Shaping a nanobody against a redoxin family protein

The target was a redoxin family protein from Myxococcota, possibly a single domain of it: MDRLSTLGVRAWSRWLLALTCGGAAACSDGGGAKDAPARSRVDAVQAEAPAAVDLSGFCETLHEPAAAPPVAMPMLRDGSPPDHRGKKRWINVWATWCKPCIEELPRLARWHQELSARSDFDLVFVAADADHDAVAAFAAAHPEVEGTLELRDAGHLDPWVQGLGLAGSAVLPVHIFVGADDRVRCLRSAGVGEADRPAIEQLLVSM

The starting binder was a nanobody, numbered sequentially along its chain rather than by an antibody scheme: DVQLQASGGGSVQAGGSLRLSCVASQNTISNFVAGWYRQVPGSQRERVALILIDGTDYAGSVEGRFTISRDNAKNSIYLQMNNLKPEDSAVYYCRAYGRREYWGQGTQVTVSS

Co-folded model of the target and the binder:
């Protein structure tokens, strides 16, 4: 994927000045100047091609780069986290008691593998459980969260994510998108589904 | 708040069986990690068995002898303890664990040689 491909999506090229849609059925891109009742073409043009995703609908908190807070990881059970500095991160805060967290794990693992071709990022799990035994038992059966970090104190979750801009108490899962500058760009206190993939991809590519 | 009531303890001879019960007062226990822990005097509580959202886990010392189960209609969890040994003697506590944790009051199990 190069810069021209991205510009073509956002700005629609000179050919878009002609308003004839490329890529629909019936060769309307290749023969856009030649046919189509104006109404049909207007309808096709107004059924927008994939536009840039509105991240404000995905992120509960979306920070401008200049105002983005540091991720400021709280204390972990096993001390310092692996060194992720200089890399983008997708942090997933989960718990063994969190049904929607567990439900999305295979999707997150698949997306991590697929999206790594387009963005250099780490997928980082942080367990918010109060009980290490529960985390260890779950991780033994679920390789997706092998190597999960664990909060030392579950009571640190809310102050941490509130400092990142979350209003109120966290609802798991919490997704935190961190730029290579160690600053938080997006915070979401809800699960992610297939419809959210374009927003996540845009975040990971652009931050 | 959820309150947990543990029962079913008692004295048995080695090789015997007991079934512990834990009833939650209000909420469905099916949405929690739930389990049994035990404690002998002077030691920390130790995990015996857990019901996770999608599976079970046992301490190695009880695997194959103990079975944890859940009855959602009765909002209860159980611990079937078979082939009991004197080292299984302890106070047994049930726990329901989610964003908050809840403990039962404990029930004594005594296994004599």
């Amino acid at each position: 994927m190069d810069r021209l491909s991205t510009l073509g999506v956002r700005a629609w090229s000179r050919w878009l000045l002609a308003l004839t849609c490329g890529g629909a059925a019936a060769c309307s891109d290749g023969g856009g100047a030649k046919d189509a009742p104006a109404r049909s073409r207007v309808d096709a043009v107004q059924a927008e091609a994939p536009a840039a995703v509105d991240l404000s609908g995905f992120c509960e908190t979306l920070h401008e780069p200049a105002a983005a807070p540091p991720v400021a990881m709280p204390m972990l059970r096993d001390g310092s986290p692996p060194d992720h500095r200089g890399k983008k991160r997708w942090i997933n805060v989960w718990a063994t008691w969190c049904k929607p967290c567990i439900e999305e794990l295979p999707r997150l693992a698949r997306w991590h593998q697929e999206l790594s071709a387009r963005s250099d990022f780490d997928l980082v799990f942080v367990a918010a459980d109060a009980d290490h035994d529960a985390v260890a038992a779950f991780a033994a059966a679920h390789p997706e969260v092998e190597g999960t970090l664990e909060l030392r104190d579950a009571g640190h979750l809310d102050p941490w994510v509130q400092g990142l801009g979350l209003a109120g108490s966290a609802v798991l899962p919490v997704h935190i998108f961190v730029g290579a500058d160690d600053r938080v760009r997006c915070l979401r206190s809800a699960g992610v589904g297939e419809a959210d993939r374009p927003a996540i991809e845009q975040l990971l590519v652009s931050m | 708040d959820v309150q947990l009531q543990a029962s079913g303890g008692g004295s048995v001879q080695a090789g015997g069986s007991l079934r512990l019960s834990c009833v939650a007062s209000q909420n469905t226990i099916s949405n929690f990690v739930a389990g049994w822990y035990r404690q002998v005097p002077g030691s920390q509580r130790e995990r015996v068995a857990l019901i996770l959202i999608d599976g079970t886990d046992y301490a190695g010392s009880v695997e194959g002898r103990f079975t944890i189960s859940r009855d959602n209609a009765k909002n209860s969890i159980y611990l079937q303890m078979n082939n009991l040994k004197p080292e299984d003697s302890a106070v047994y506590y049930c726990r329901a664990y989610g964003r908050r944790e809840y403990w039962g009051q404990g029930t004594q199990v005594t296994v004599s040689s």

All structures here were computed, so every effect on binding is a prediction and not a measurement.

The first trial made the change p.Arg99Tyr in the binder's CDR3. The arginine had rested against target Trp97, formed a salt bridge with target Asp158 and hydrogen bonded to the backbone of target Ala170. The variant ranked lower, and the starting sequence remained the working design. No reliable binding arrangement emerged for it. Tyrosine can lie against a tryptophan, but it has no positive charge to offer an aspartate, which may explain the setback.

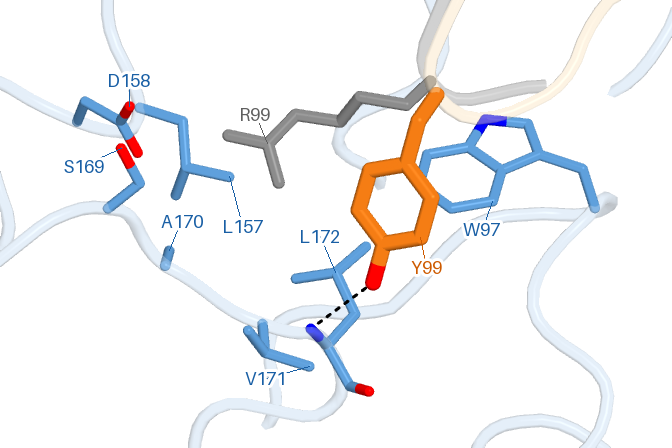
The change p.Arg99Tyr near target Trp97, Asp158 and Ala170, with the old side chain gray, the new one orange and target residues blue. Only one of the repeated predictions is pictured each time, with dashes for its possible hydrogen bonds; only those that persist from model to model count as bonds in the text.

The second trial combined p.Leu50Val and p.Asp54Glu in CDR2 with p.Arg99Glu. Leu50 had leaned on target Asp133, Asp54 had hydrogen bonded to target His142, and Arg99 had paired with target Asp158. Predicted binding was weaker, and the set was dropped. The complex was too uncertain to read new contacts from. An acid facing Asp158 is a plausible culprit, though the shorter valine or longer glutamate in CDR2 could also have contributed.

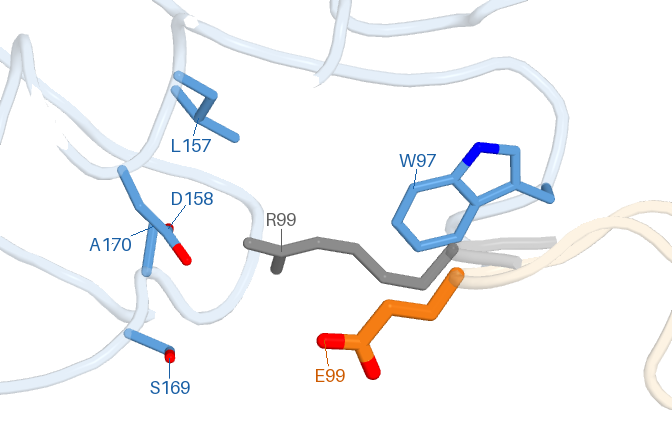
The change p.Arg99Glu near target Trp97 and Asp158, with the variant laid onto the earlier design's pose.

Next came p.Leu52Met, p.Tyr97His and p.Arg99Gly together. Leu52 had touched target Ala137 and Phe138, while Arg99 had its salt bridge. Binder Tyr97 had nestled against target Trp97 and the loop from Asp129 to Asp131, hydrogen bonding to Asp129 and the backbone of Ala130 and Asp131. The combination was predicted to be damaging and was not kept. Its placement on the target was unclear. Glycine removes the arginine side chain entirely and histidine has less reach than tyrosine, but the blame could not be divided among the changes.

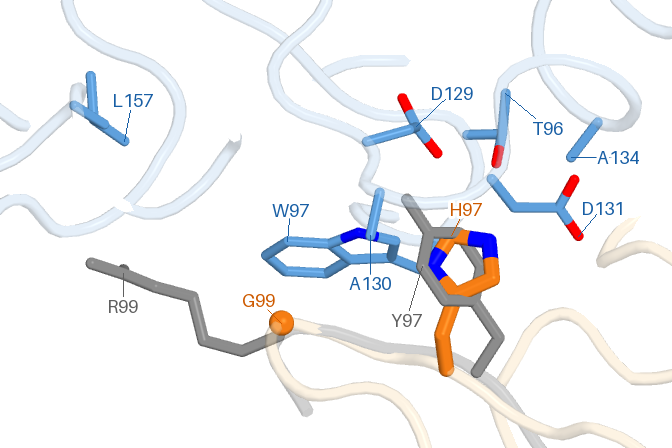
The changes p.Tyr97His and p.Arg99Gly near target Trp97 and Asp129 to Asp131.

The fourth trial replaced that same tyrosine, the one lying along the target's acidic loop, through p.Tyr97Lys alone. This variant ranked far lower and was set aside, with no dependable model of the complex. Lysine might seem a natural partner for nearby aspartates, but this site probably depends more on shape and well-placed hydrogen bonds than on opposite charge.

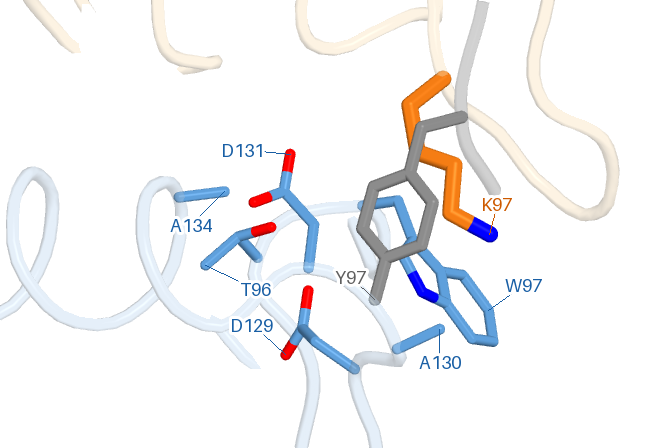
The change p.Tyr97Lys among target Trp97, Asp129, Ala130 and Asp131.

In the fifth trial, p.Asp54Asn altered the CDR2 residue that had hydrogen bonded to target His142. Predicted binding weakened, so the aspartate stayed. The variant could not be placed with confidence. Asparagine is almost the same size, but it is neutral and swaps an accepting oxygen for a donating nitrogen group, suggesting that the histidine prefers a carboxylate.

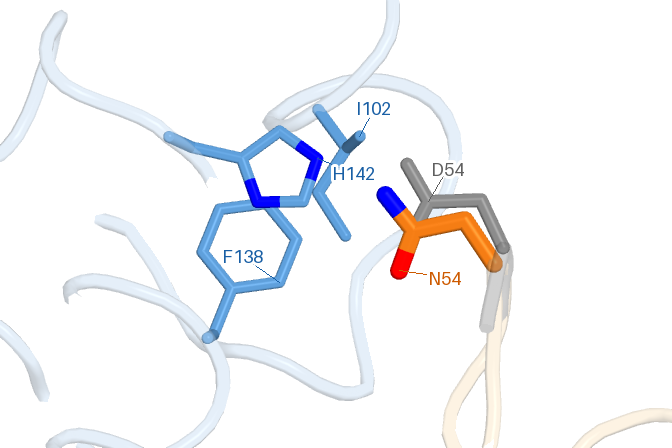
The change p.Asp54Asn beside target His142, Phe138 and Ile102.

The sixth trial introduced p.Arg100Asn in CDR3, where the arginine had made no lasting contact with the target. The change was predicted to be advantageous and entered the working design. The asparagine made no lasting contact either, so the contacts did not explain the gain. An indirect effect on the loop's shape or charge is possible.

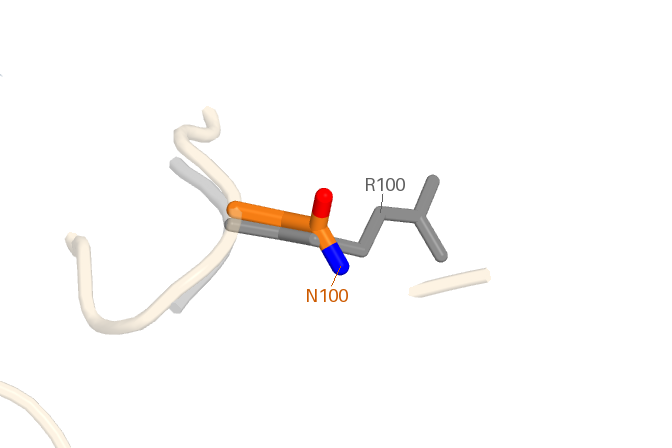
The change p.Arg100Asn, with no target residue near enough to be drawn.

With Asn100 in place, the seventh trial revisited p.Arg99Tyr. The arginine had still been touching target Trp97, Asp158 and Ala170. This time predicted binding was much weaker, and Arg99 was retained. Again no convincing complex formed in the models. Similar results on both backgrounds suggested that an aromatic ring cannot stand in for arginine's charge and hydrogen bonding here.

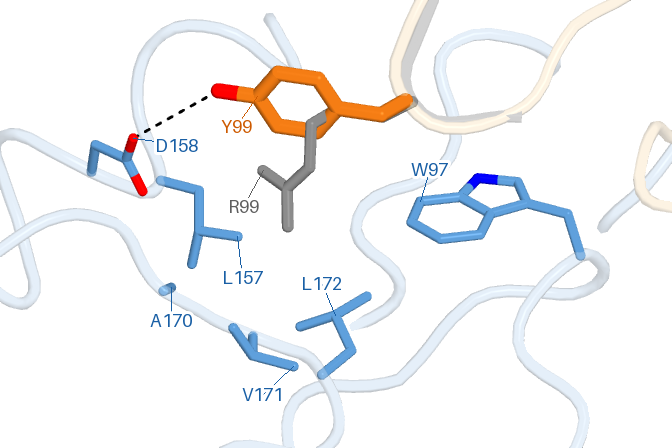
The change p.Arg99Tyr near target Trp97, Asp158 and Ala170.

The eighth trial, p.Asp54Met, returned to the binder's hydrogen bond partner for target His142. The variant ranked far below the working design and was discarded. Its binding position was unresolved. Methionine is longer, largely nonpolar and poor at hydrogen bonding, so this result, like the one for asparagine, pointed to a need for the aspartate's carboxylate.

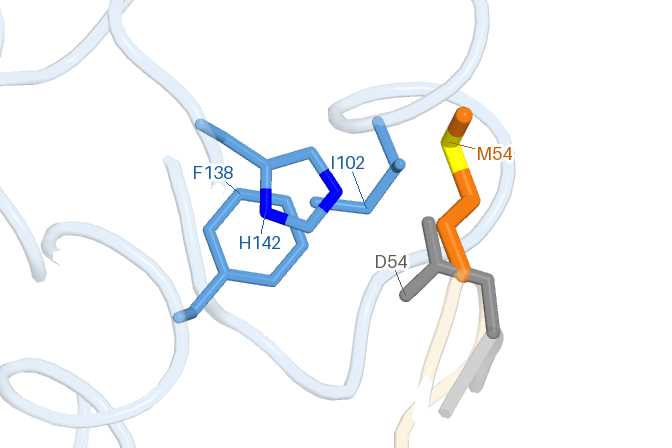
The change p.Asp54Met beside target His142, Phe138 and Ile102.

One position along in CDR2, the ninth trial made p.Gly55Val. The glycine had had no consistent contact with the target. Predicted binding became much stronger, and the valine was carried forward. It settled against Ala137 on a target helix. Binder Leu52 traded that alanine for target Thr96, and binder Ile53 lost touch with target Trp97. A compact nonpolar side chain suits an alanine surface and probably covered a patch that glycine could not, although the shifts around it may also have mattered.

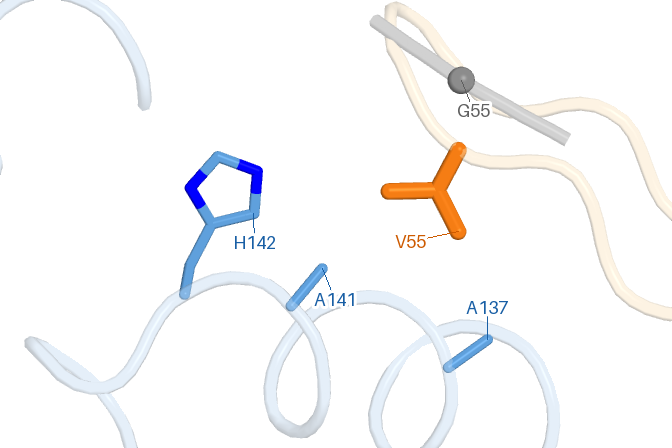
The change p.Gly55Val near target Ala137, Ala141 and His142.

The tenth trial joined p.Asn31Asp in CDR1 with p.Ile53Asn and p.Asp57Glu in CDR2. Asn31 had only grazed target Trp97 and Lys99, Ile53 had sat against target Lys99 and Ile102, and Asp57 had touched target Ala137. The set was predicted to be strongly damaging and was left behind. Asp31 gained a salt bridge to Lys99 and Glu57 still reached Ala137, but Asn53 merely brushed Ile102. Binder Leu50 also lost target Asp133, and the backbone of binder Gly98 lost its hydrogen bond to target Trp97. Reduced nonpolar contact at position 53 may have outweighed the new charge pair, though none of these changes was tested alone.

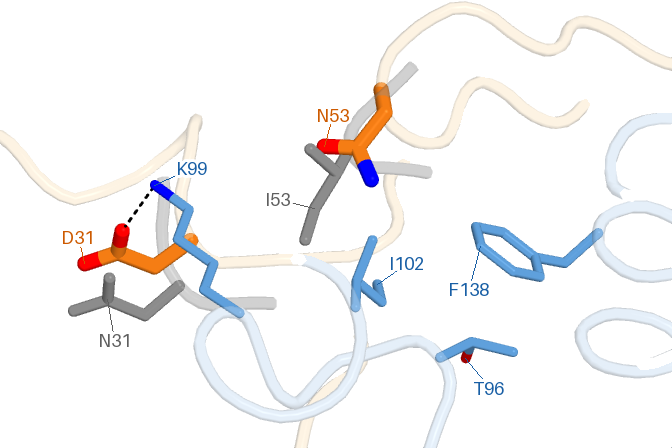
The changes p.Ile53Asn and p.Asn31Asp near target Thr96, Lys99, Ile102 and Phe138.

The eleventh trial made p.Val55Arg, replacing the valine that had rested on target Ala137. It ranked lower, so the working design kept valine. The arginine lay against target Ala141 instead. Binder Leu52 left Thr96 for target Ala134 and Ala137, and Ile53 regained target Trp97. A long, charged side chain probably fitted this alanine-rich surface less well than a short, branched one.

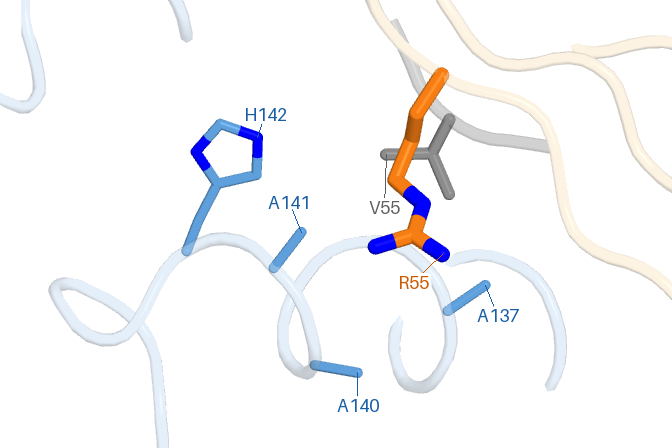
The change p.Val55Arg near target Ala137, Ala140, Ala141 and His142.

The twelfth trial brought together p.Ser30Glu in CDR1 with p.Arg95Tyr and p.Tyr97Gln in CDR3. Ser30 had hydrogen bonded through its backbone to target Lys99, and Arg95 had formed a salt bridge with target Asp131. Binder Tyr97 had by now been hydrogen bonding to target Thr96 and Asp129 while touching Trp97, Asp131 and Ala134. Predicted binding was stronger, and all three changes joined the working design.

Glu30 had no persistent partner, but Tyr95 lay against Asp131 and hydrogen bonded to it. Gln97 fitted against target Trp97, Asp129 and Ala130, hydrogen bonding to the backbone of Ala130 and Asp131. Elsewhere, binder Val33 moved from target Thr96 to Ala134, and binder Glu101 reached Ala130. Target Asp133 gained a hydrogen bond from framework Tyr37 and lost a salt bridge with framework Arg47. Neutral hydrogen bonding groups appeared to serve the acidic loop well, but no single change could take the credit.

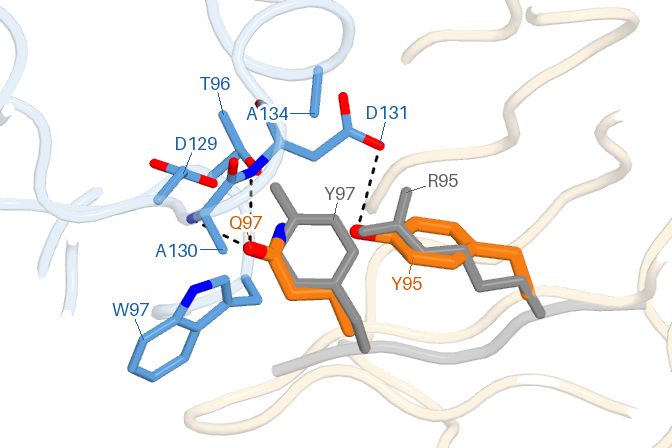
The changes p.Tyr97Gln and p.Arg95Tyr near target Trp97 and Asp129 to Asp131.

The thirteenth trial applied p.Gln97Lys to the glutamine that had been bonding to that loop's backbone. The variant ranked much lower and was not adopted. The models gave no trustworthy arrangement, just as when lysine replaced tyrosine here. Lysine can only donate hydrogen bonds, and its charge may be costly to enclose beside target Trp97.

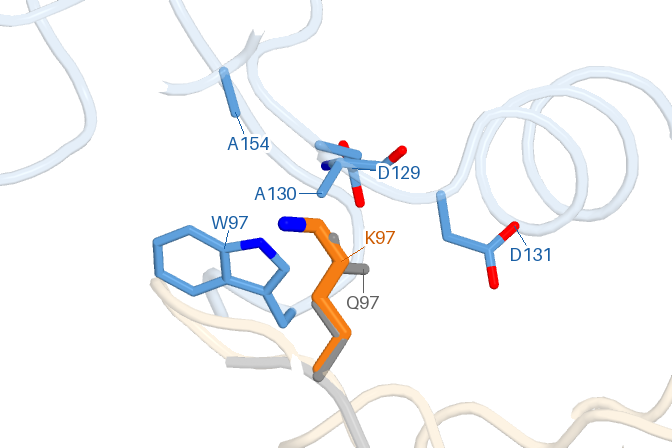
The change p.Gln97Lys near target Trp97 and Asp129 to Asp131, with the variant laid onto the earlier design's pose.

In the fourteenth trial, p.Asp57Gly removed a CDR2 side chain that had leaned on target Ala137. Predicted binding fell sharply, and the aspartate was kept. Glycine made no sustained contact, while target Asp133 lost its hydrogen bond to binder Tyr37 and recovered the salt bridge with binder Arg47. The lost contact seems modest for so large an effect, so added backbone flexibility may have played a part.

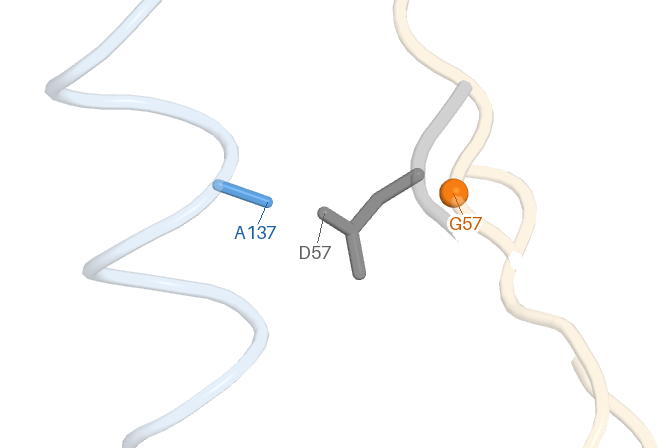
The change p.Asp57Gly beside target Ala137.

The fifteenth trial made p.Leu50Asn, where the binder's leucine had covered target Asp133 and Ala134. This was predicted to be severely damaging, and the working design stood. The variant found no well-defined position on the target. Asparagine is smaller and polar, so it probably failed to supply the close nonpolar fit that leucine gave against this helix.

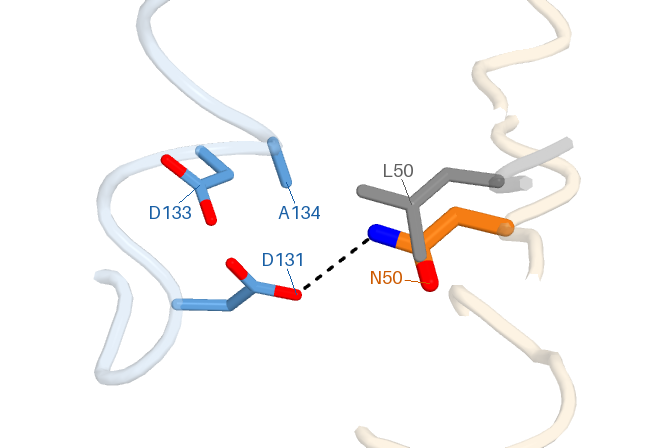
The change p.Leu50Asn near target Asp131, Asp133 and Ala134.

The best design overall was the one from the twelfth trial, carrying p.Ser30Glu, p.Gly55Val, p.Arg95Tyr, p.Tyr97Gln and p.Arg100Asn. It ranked far higher than the start, and its interface was modelled with confidence.

Its sequence was: DVQLQASGGGSVQAGGSLRLSCVASQNTIENFVAGWYRQVPGSQRERVALILIDVTDYAGSVEGRFTISRDNAKNSIYLQMNNLKPEDSAVYYCYAQGRNEYWGQGTQVTVSS

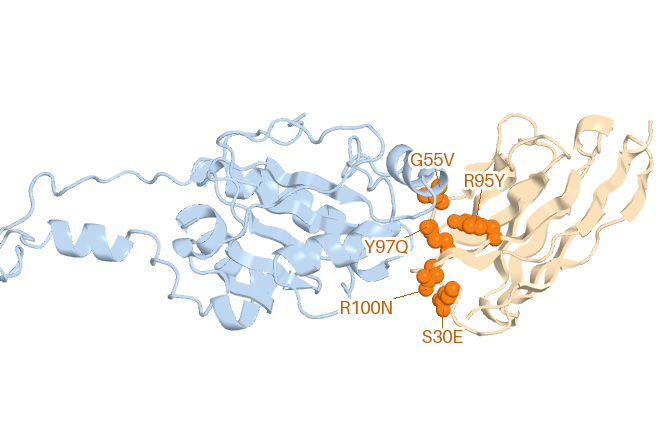
The whole final complex, with the target pale blue, the binder pale orange and the side chains that differ from the start as orange spheres.

For this target, the predictions favored a CDR3 with Arg99 reaching target Trp97, Asp158 and Ala170, and neutral hydrogen bonding residues along target Asp129 to Asp131. Tyr95 and Gln97 filled that role as part of a combined change, supported by framework Tyr37. In CDR2 they favored nonpolar side chains, with Leu50 over target Asp133 and Ala134 and a compact Val55 on Ala137, alongside Asp54 facing His142 and Asp57 against Ala137. Leu52 and Ile53 also carried nonpolar contacts, though neither was varied alone, and Asn100 helped without steady contact.

The predictions argued against replacing Arg99 or Asp54, and against lysine at binder position 97, asparagine at 50, arginine at 55 and glycine at 57. Despite the target's many aspartates, they rewarded close fit and well-placed hydrogen bonds more than added positive charge.